Client: An aspartate stands out in this site, lying in a loop near other acidic residues. The target is a response regulator receiver protein from Sphingobacteriaceae, and the binder is an antibody Fv.

Target: MKTQILIVDDDLSILKLLNFILSKDYDLVVKNSGLEALSWLEEGNDPGLVISDLQMPYIDGLTFVRNLKISGFYKDTPIIVLSGADNLNELVAEMPFTINAHLKKPFNPAALKTAITQVLNIYDSTEYTN

Starting design: VH: QVQLQQSGPRLVRPSQTLSLTCAISGDSSDEYYSTWNWIRQSPSRGLEWLGYTLEDYPWFNDYAVSVKSRITVNPDTSRNQFTLQLNSVTPEDTALYYCARIQHKPPEVYWGQGTLVTVSS VL: QSALTQPASVSGSPGQSITISCTGTSSDDGDFDFVSWYQQHPDKAPKVLLYYTSRRPSGVSSRFSGSKSGNTASLTISGLQAEDQADYHCSSVLLDDNEVFGGGTKLTVL

Predicted starting complex, target first:
């Protein structure tokens, strides 16, 4: 049974690329906005991982991730941020919450697959450092 | 201003390969995963998207089913250009061919000038 | 037929609003299918009006708006002007499928 990954990004070319590289190993749910992603989660869906962009129109990715982290149900859901922001490391360091990994666009597909495996804790049951 | 300039033959014999080149010039903006596309238009079929490639991932292509067995889109990022190769052409491939660069941030589509290609003996 | 159906023609008078429909055949992936709208004047390349159903690129008038319900997308042109007389094309792509265009709609401004 494949782990379900919620992918949130407003760029079709990114969504098609992620689908191509990940859909063999994972069950992908793709949303093109933070609002659509929140609506899907509010239906009671429980993905094993969220991959989110930060630079999205209307509800930006930082707001989307914050909404997950203050949720009682989703606060422990693993999150990977995938962003083209030049200052991504600074943005992550300034977050009032912890995410599990971040990668800068354009990303290396092998690095993303490795990050997913590590975040899902397939081989390591130790707790994550906050 | 971003400009796309097309070049290539306007007459191709049946069974041969249609080859067109699209050169991209002008000011660039910060964008990620710009797609480089070929689109054609004919009276009988209207607009047809043929395929694209990603500038940053030349191994990733997406092609229309109707031409998938015959088409290749090749990026050359060092020259900021990309080519269309359509093999084994027939008169049904006669069309006005456009290249297009699609960017996401800001959302823009830049078109080449169009090349009318006739496939005829 | 192709995946997208548009009316062959529509008409309207200056100042009116008109709507052009674009109907697909699949409903299973409706949450993430992407619809774009293009305007094409004679002897010119198409110009994008809307992408991702309702988003406008910079420089496109707010008179052009888009919506989607089920497998039907709609382009609405409000305050119709003579310059709006053109061909209008929709296109759609599903995540696991190729991009396709509708057959096009000729808009006549009366």
């Amino acid at each position: 049974m494949k782990t379900q990954i919620l992918i949130v990004d407003d760029d079709l070319s990114i969504l098609k690329l992620l689908n191509f590289i990940l859909s063999k190993d994972y069950d992908l749910v793709v949303k093109n906005s933070g609002l659509e992603a929140l609506s899907w989660l509010e239906e009671g869906n429980d993905p094993g991982l969220v991959i989110s962009d930060l630079q999205m129109p209307y509800i930006d990715g930082l707001t989307f991730v914050r909404n997950l982290k203050i949720s009682g149900f989703y606060k422990d859901t693993p999150i990977i941020v995938l962003s083209g922001a030049d200052n991504l490391n600074e943005l992550v360091a300034e977050m009032p919450f912890t995410i599990n990994a971040h990668l800068k666009k354009p990303f290396n597909p092998a690095a993303l697959k490795t990050a997913i495996t590590q975040v899902l804790n397939i081989y390591d049951s130790t707790e994550y450092t906050n | 201003q971003v400009q796309l300039q097309q070049s290539g033959p306007r007459l191709v014999r049946p069974s041969q390969t249609l080859s067109l080149t699209c050169a991209i010039s002008g000011d660039s903006s910060d964008e990620y995963y710009s797609t480089w596309n070929w689109i054609r238009q004919s009276p009988s079929r209207g607009l047809e998207w043929l395929g694209y490639t990603l500038e940053d991932y030349p191994w990733f292509n997406d092609y229309a089913v109707s031409v998938k067995s015959r088409i290749t889109v090749n990026p050359d990022t060092s020259r900021n250009q990309f080519t269309l190769q359509l093999n084994s052409v027939t008169p049904e491939d006669t069309a006005l061919y456009y290249c297009a660069r699609i960017q996401h941030k800001p959302p823009e589509v830049y078109w080449g000038q169009g090349t009318l290609v006739t496939v005829s003996s | 037929q192709s995946a997208l159906t548009q009316p062959a023609s529509v008409s309207g008078s200056p100042g009116q609003s008109i709507t052009i429909s674009c109907t697909g055949t699949s409903s299973d992936d409706g949450d993430f299918d992407f619809v774009s709208w293009y305007q094409q004047h004679p002897d010119k390349a198409p110009k994008v009006l809307l992408y991702y159903t309702s988003r406008r690129p910079s420089g496109v008038s707010s008179r052009f708006s888009g919506s989607k319900s089920g497998n039907t997308a709609s382009l609405t042109i409000s305050g119709l002007q003579a310059e709006d007389q053109a061909d209008y094309h929709c296109s759609s792509v599903l995540l696991d499928d190729n991009e396709v265009f509708g057959g096009g709609t000729k808009l006549t401004v009366l």

Consultant: That is target D53. All structures and binding outcomes here are computed, not measured. Numbering is sequential along each chain. Binder residues are marked heavy or light, and unmarked ones are the target's. Each trial starts from the reference, the best design so far.

Client: Heavy Y33 in CDR-H1 touches target I14, K105, P106 and F107 and hydrogen-bonds to S13 and F107. Light F32 touches V30. True or false: with heavy Y33D/light F32V, binding falls below the reference.

Consultant: False; predicted binding is about the same, and the reference stays. The aspartate touches I14 and the like-charged D11, while the valine has no steady partner. Heavy Y57 gains packing on I14 and F107, which may compensate.

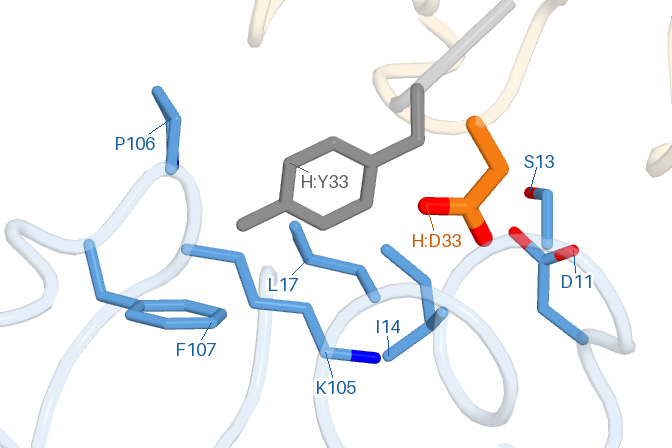
Heavy Y33D, old side chain gray and new orange, with target residues including D11, I14 and F107 in blue. The close-ups each come from a single predicted structure, whose polar contacts are dashed; the text counts only contacts that most of the models share.

Client: Heavy Y57 in CDR-H2 lies against L17, P106 and P109 and hydrogen-bonds to the F107 backbone. Light R55 pairs with D10 and touches P57. How would heavy Y57R/light R55W affect engagement?

Consultant: Predicted engagement is far weaker, and no reliable pose emerges. Putting charge on a nonpolar patch while removing a salt bridge could explain it.

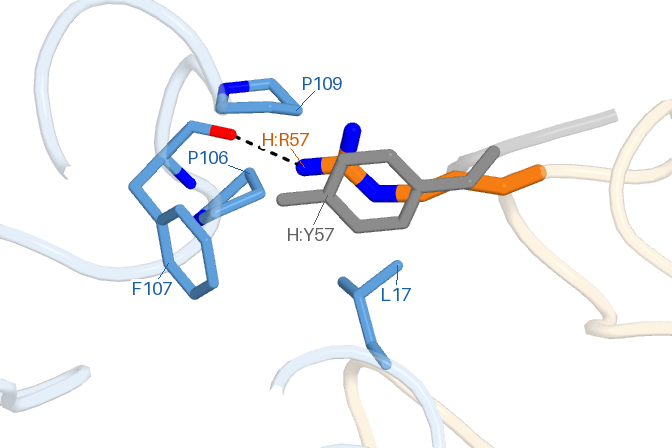
Heavy Y57R with target L17, P106, F107 and P109.

Client: Consider heavy Y52Q/heavy D56I/light Y52R. Heavy Y52 touches K16, heavy D56 grazes P106, and light Y52 covers D10, D11 and L12. Does binding rise, fall or hold?

Consultant: It roughly holds in the prediction, so the reference stays. The glutamine loses contact, the isoleucine rests on P106, and the arginine bonds with D10 and N32. Heavy H104 and light R55 lose their bonds to D10, so gains and losses may cancel.

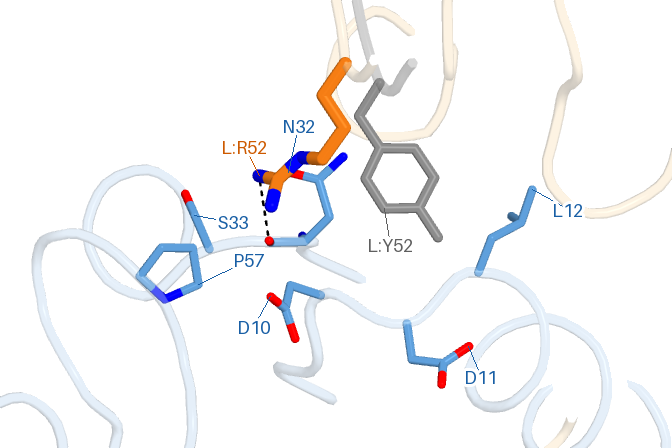
Light Y52R with target D10, D11, L12 and N32.

Client: Heavy Y52 rests on K16 and heavy L54 on L17, both along a target helix. True or false: heavy Y52R/heavy L54V binds less well than the reference.

Consultant: True, as modelled. The valine still reaches L17, but the arginine brings positive charge close to K16, and heavy Y57 loses its hydrogen bond. Repulsion is a plausible cause, though neither change is isolated.

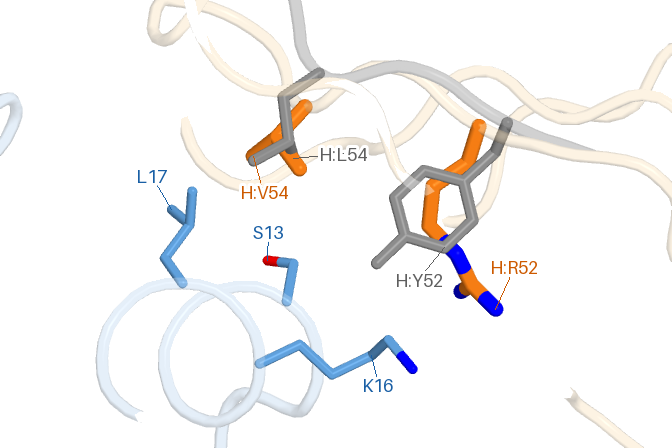
Heavy Y52R/heavy L54V with target S13, K16 and L17.

Client: Light F34 in CDR-L1 touches L12 and L15, while heavy E31 and light S54 have no steady partners. What does heavy E31S/light F34Y/light S54N do to engagement?

Consultant: It strengthens predicted engagement, and all three changes enter the reference. The tyrosine lies against P57 and Y58, the asparagine grazes Y58, and the serine stays free. Light Y52 trades its D11 and L12 contacts for a hydrogen bond to D10. The new packing may help, as may shedding a negative charge when the site is acidic.

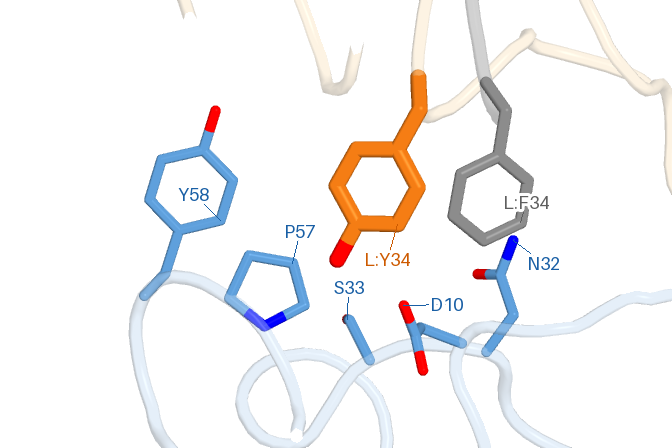
Light F34Y with target D10, N32, P57 and Y58.

Client: Consider heavy Y33L/heavy F60Q/heavy K105N. Heavy Y33 now touches target D11, I14 and K105, and heavy F60 covers K16, L17 and F20. Heavy K105 in CDR-H3 forms salt bridges with D10 and D53. Is binding raised, lowered or preserved?

Consultant: Lowered greatly, by prediction, with no dependable pose to inspect. Asparagine cannot form those salt bridges, and glutamine is a poor match for a greasy helix face, so either may contribute.

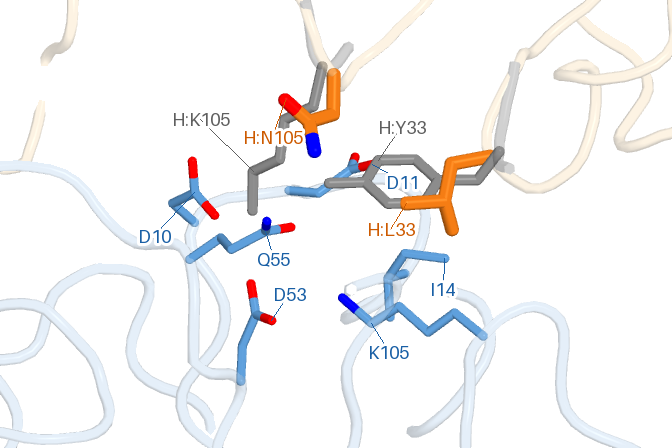
Heavy Y33L/heavy K105N with target D10, I14, D53 and K105.

Client: Heavy W59 spans L17, F20 and P109, and light R55 touches P57. True or false: with heavy W59Y/light R55S, the binder no longer matches the reference.

Consultant: True, it is expected to bind less well. Neither new side chain keeps a steady contact, and heavy Y57 loses P106 and its bond to F107. The smaller residues probably leave surface uncovered.

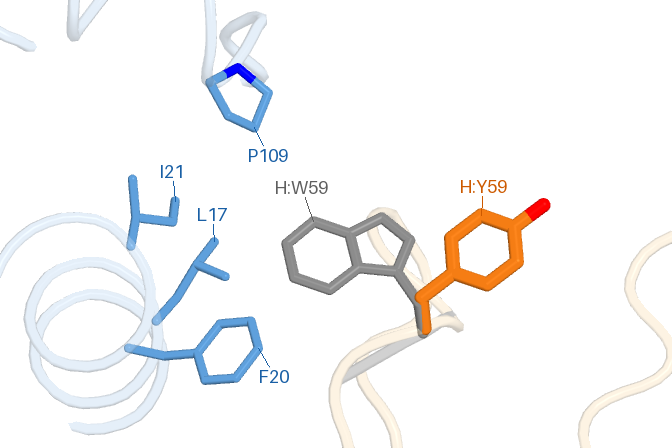
Heavy W59Y with target L17, F20, I21 and P109.

Client: Heavy Y33 meets target D11, I14 and K105, light D31 has no steady partner, and light D33 sits near the like-charged E36. How would heavy Y33P/light D31S/light D33E alter engagement?

Consultant: Computed engagement is about unchanged, and the reference stands. Proline keeps I14, while neither new light residue makes lasting contact. The pose shifts, bringing heavy Y57 onto I14 and heavy H104 onto L12, perhaps offsetting the lost aromatic ring.

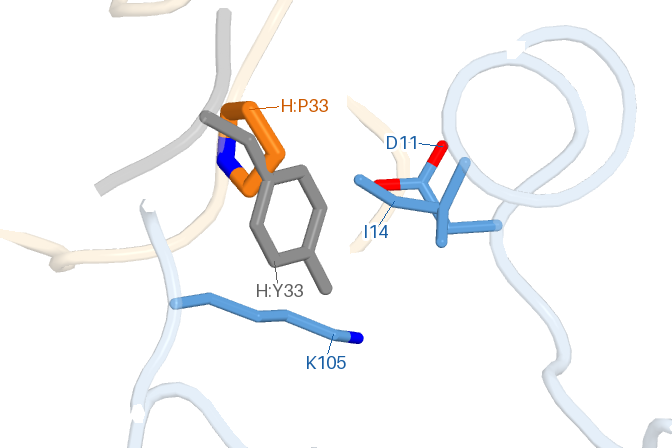
Heavy Y33P with target D11, I14 and K105.

Client: Consider heavy Y57F/heavy K105R. The tyrosine touches L17, P106, F107 and P109 and bonds to the F107 backbone; the lysine pairs with D10 and D53. Does binding rise, fall or hold?

Consultant: It is predicted to fall. Arginine keeps the salt bridges, whereas phenylalanine loses the backbone bond and P109. That suggests the hydroxyl matters, although the bulkier arginine may also carry a cost.

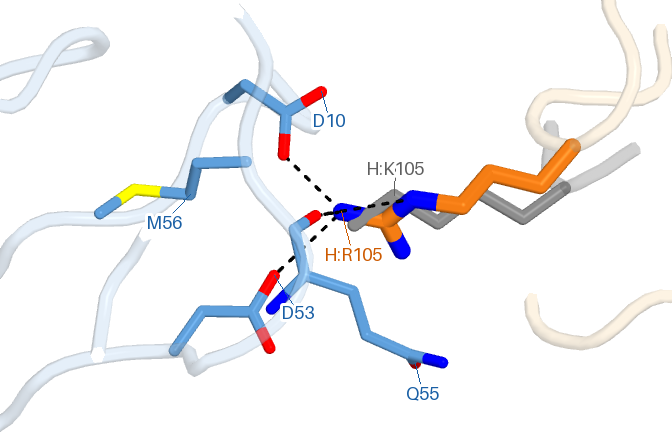
Heavy K105R with target D10, D53, Q55 and M56.

Client: Heavy D56 rests on P106, and light Y34 on P57 and Y58. True or false: heavy D56L/light Y34M binds less well than the reference.

Consultant: True, in the prediction. Leucine keeps P106, but methionine moves to N32, and heavy Y32 loses Q55 and G84. Giving up the ring against P57 and Y58 may be part of the cost.

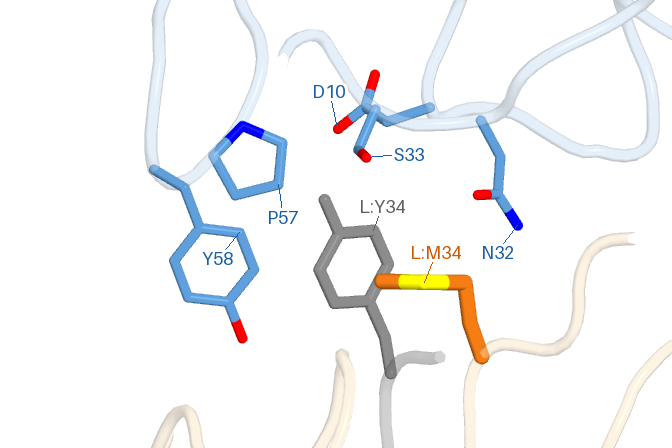
Light Y34M with target N32, P57 and Y58.

Client: Heavy L54 touches L17, while heavy H104 lies against D10 and D11 and hydrogen-bonds to D10. How would heavy L54F/heavy H104D affect engagement?

Consultant: Modelled engagement weakens sharply, and the binder cannot be placed with confidence. An aspartate facing D10 and D11 is likely repelled, and the phenylalanine may crowd L17.

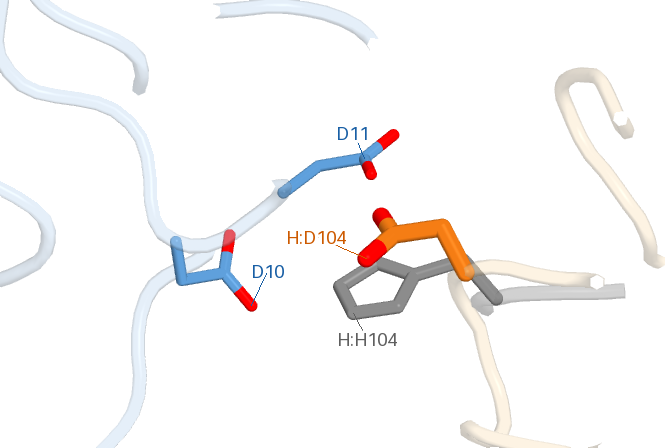
Heavy H104D with target D10 and D11.

Client: Consider heavy T35I/heavy Y57V. The threonine grazes S13, and the tyrosine covers L17, P106, F107 and P109. Is binding raised, lowered or preserved?

Consultant: Lowered, as computed. The pose shifts and isoleucine settles against L12 and S13, but valine only brushes L17. The added packing apparently cannot replace the tyrosine's reach.

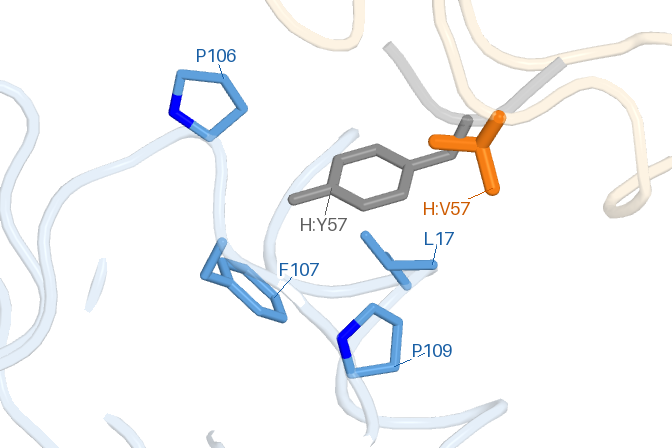
Heavy Y57V with target L17, P106, F107 and P109.

Client: Heavy Y32 bonds to Q55 and touches target G84 and K105. Heavy W59 spans L17, F20 and P109, and light D33 is near E36. True or false: heavy Y32S/heavy W59F/light D33A falls short of the reference.

Consultant: True, predicted binding is weaker. Serine merely skims P106, phenylalanine keeps L17 and P109 but misses F20, and alanine has no steady partner. Shrinking either aromatic residue could be responsible.

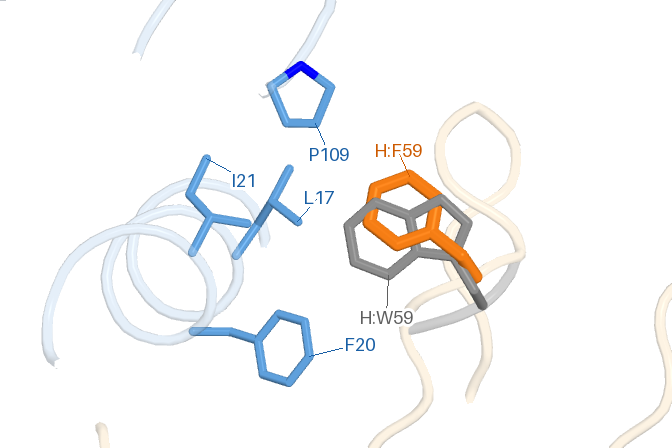
Heavy W59F with target L17, F20, I21 and P109.

Client: Heavy Y57 reaches from L17 to the F107 loop, and heavy K105 engages D10, D53 and Q55. What does heavy Y57L/heavy K105H do to engagement?

Consultant: It is expected to weaken it. Leucine retains only L17, and histidine hardly reaches Q55. Shorter and mostly neutral, histidine is probably a poor substitute for lysine among the aspartates, though the lost loop contacts may matter as much.

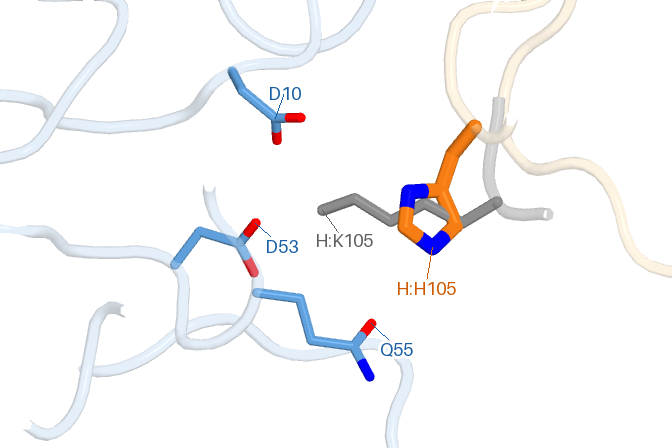
Heavy K105H with target D10, D53 and Q55.

Client: Consider heavy F60W/light V93L. The phenylalanine sits on K16, L17 and F20, and the valine, in CDR-L3, on L12. Does binding rise, fall or hold?

Consultant: It falls steeply in the prediction, leaving no trustworthy pose and so no contacts to explain it. Both changes add bulk against the same helix, which may have no room for it.

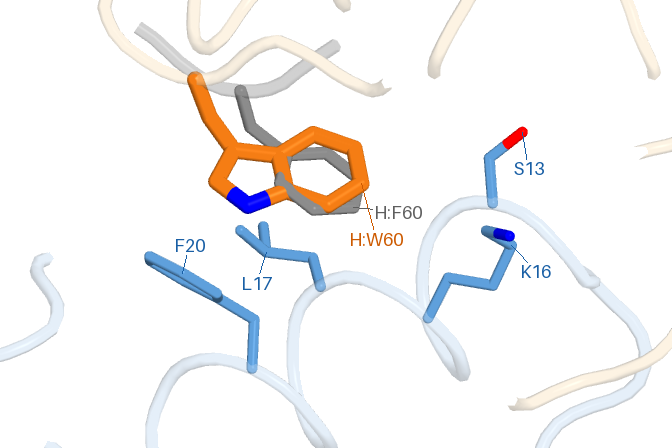
Heavy F60W with target S13, K16, L17 and F20.

Client: Heavy Y33 touches target D11, I14 and K105, and heavy H104 bonds to D10 and touches D11. True or false: with heavy Y33P/heavy H104Y, binding falls below the reference.

Consultant: False; it is predicted to bind better, and both changes enter the reference. In a shifted pose, proline grazes D11 and the new tyrosine lies across D11 and L12. Heavy K105 gains packing on D10, and heavy Y57 gains I14 but loses its backbone bond. The earlier trial with this proline comes out level, hinting that the larger ring at heavy 104 helps, but its effect is not isolated.

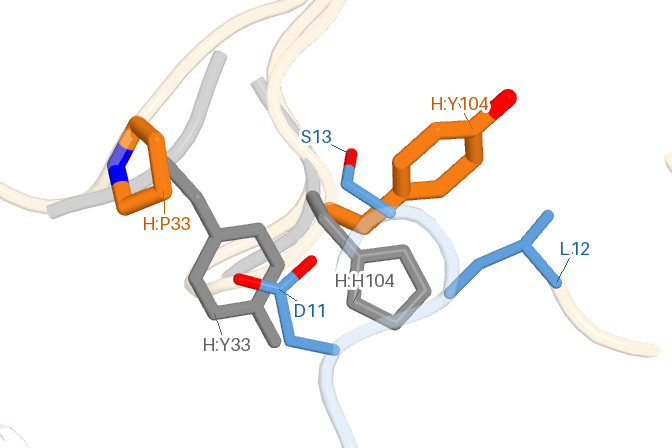
Heavy Y33P/heavy H104Y with target D11, L12 and S13.

Client: Heavy D56 touches P106, heavy Y104 covers D11 and L12, and light D96 brushes N19. How would heavy D56N/heavy Y104S/light D96Y alter engagement?

Consultant: It weakens predicted engagement. The asparagine and the light-chain tyrosine keep their predecessors' contacts. Serine hydrogen-bonds to D11 but gives up the ring's packing, suggesting that coverage is worth more here than a polar bond.

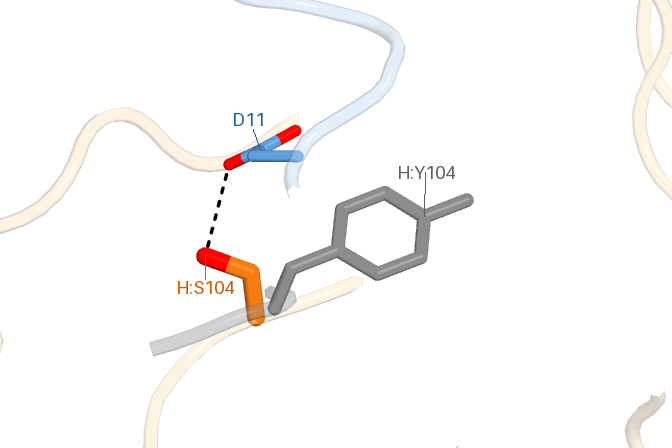
Heavy Y104S with target D11.

Client: Which design is best overall?

Consultant: The one carrying heavy E31S/Y33P/H104Y and light F34Y/S54N. Its predicted binding is far better than the start's, with moderate confidence in the modelled interface.

Final design: VH: QVQLQQSGPRLVRPSQTLSLTCAISGDSSDSYPSTWNWIRQSPSRGLEWLGYTLEDYPWFNDYAVSVKSRITVNPDTSRNQFTLQLNSVTPEDTALYYCARIQYKPPEVYWGQGTLVTVSS VL: QSALTQPASVSGSPGQSITISCTGTSSDDGDFDYVSWYQQHPDKAPKVLLYYTNRRPSGVSSRFSGSKSGNTASLTISGLQAEDQADYHCSSVLLDDNEVFGGGTKLTVL

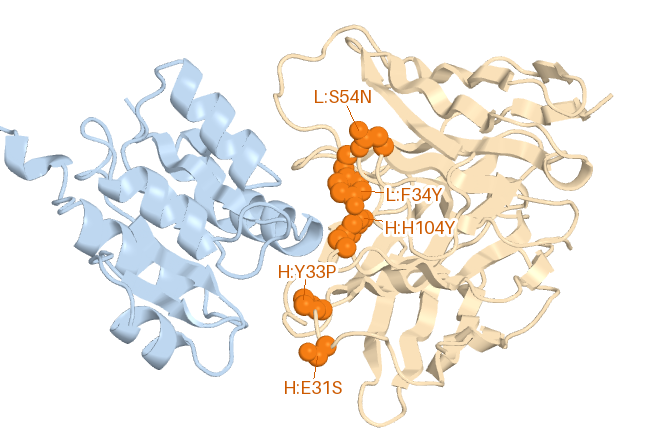
The whole final complex, target pale blue and binder pale orange, with side chains that differ from the start as orange spheres.

Client: What does this target want from a binder?

Consultant: Because the changes come in groups, each preference is an inference. The predictions favor aromatic cover on the nonpolar patch of L17, F20, P106, F107 and P109, supplied by heavy Y57, heavy W59 and heavy F60, with heavy L54 alongside. At the acidic patch, they favor heavy K105 reaching D10 and D53, beside heavy Y104 lying over D11 and L12. Light Y34 and the compact light V93 also end up on L12, while heavy 33 tolerates quite different side chains.

They argue against an acid at heavy 104, arginine at heavy 52 or 57, and losing the charge at heavy 105. Size appears to matter both ways, so avoid shrinking heavy 57 or 59, or enlarging heavy 60 and light 93 together.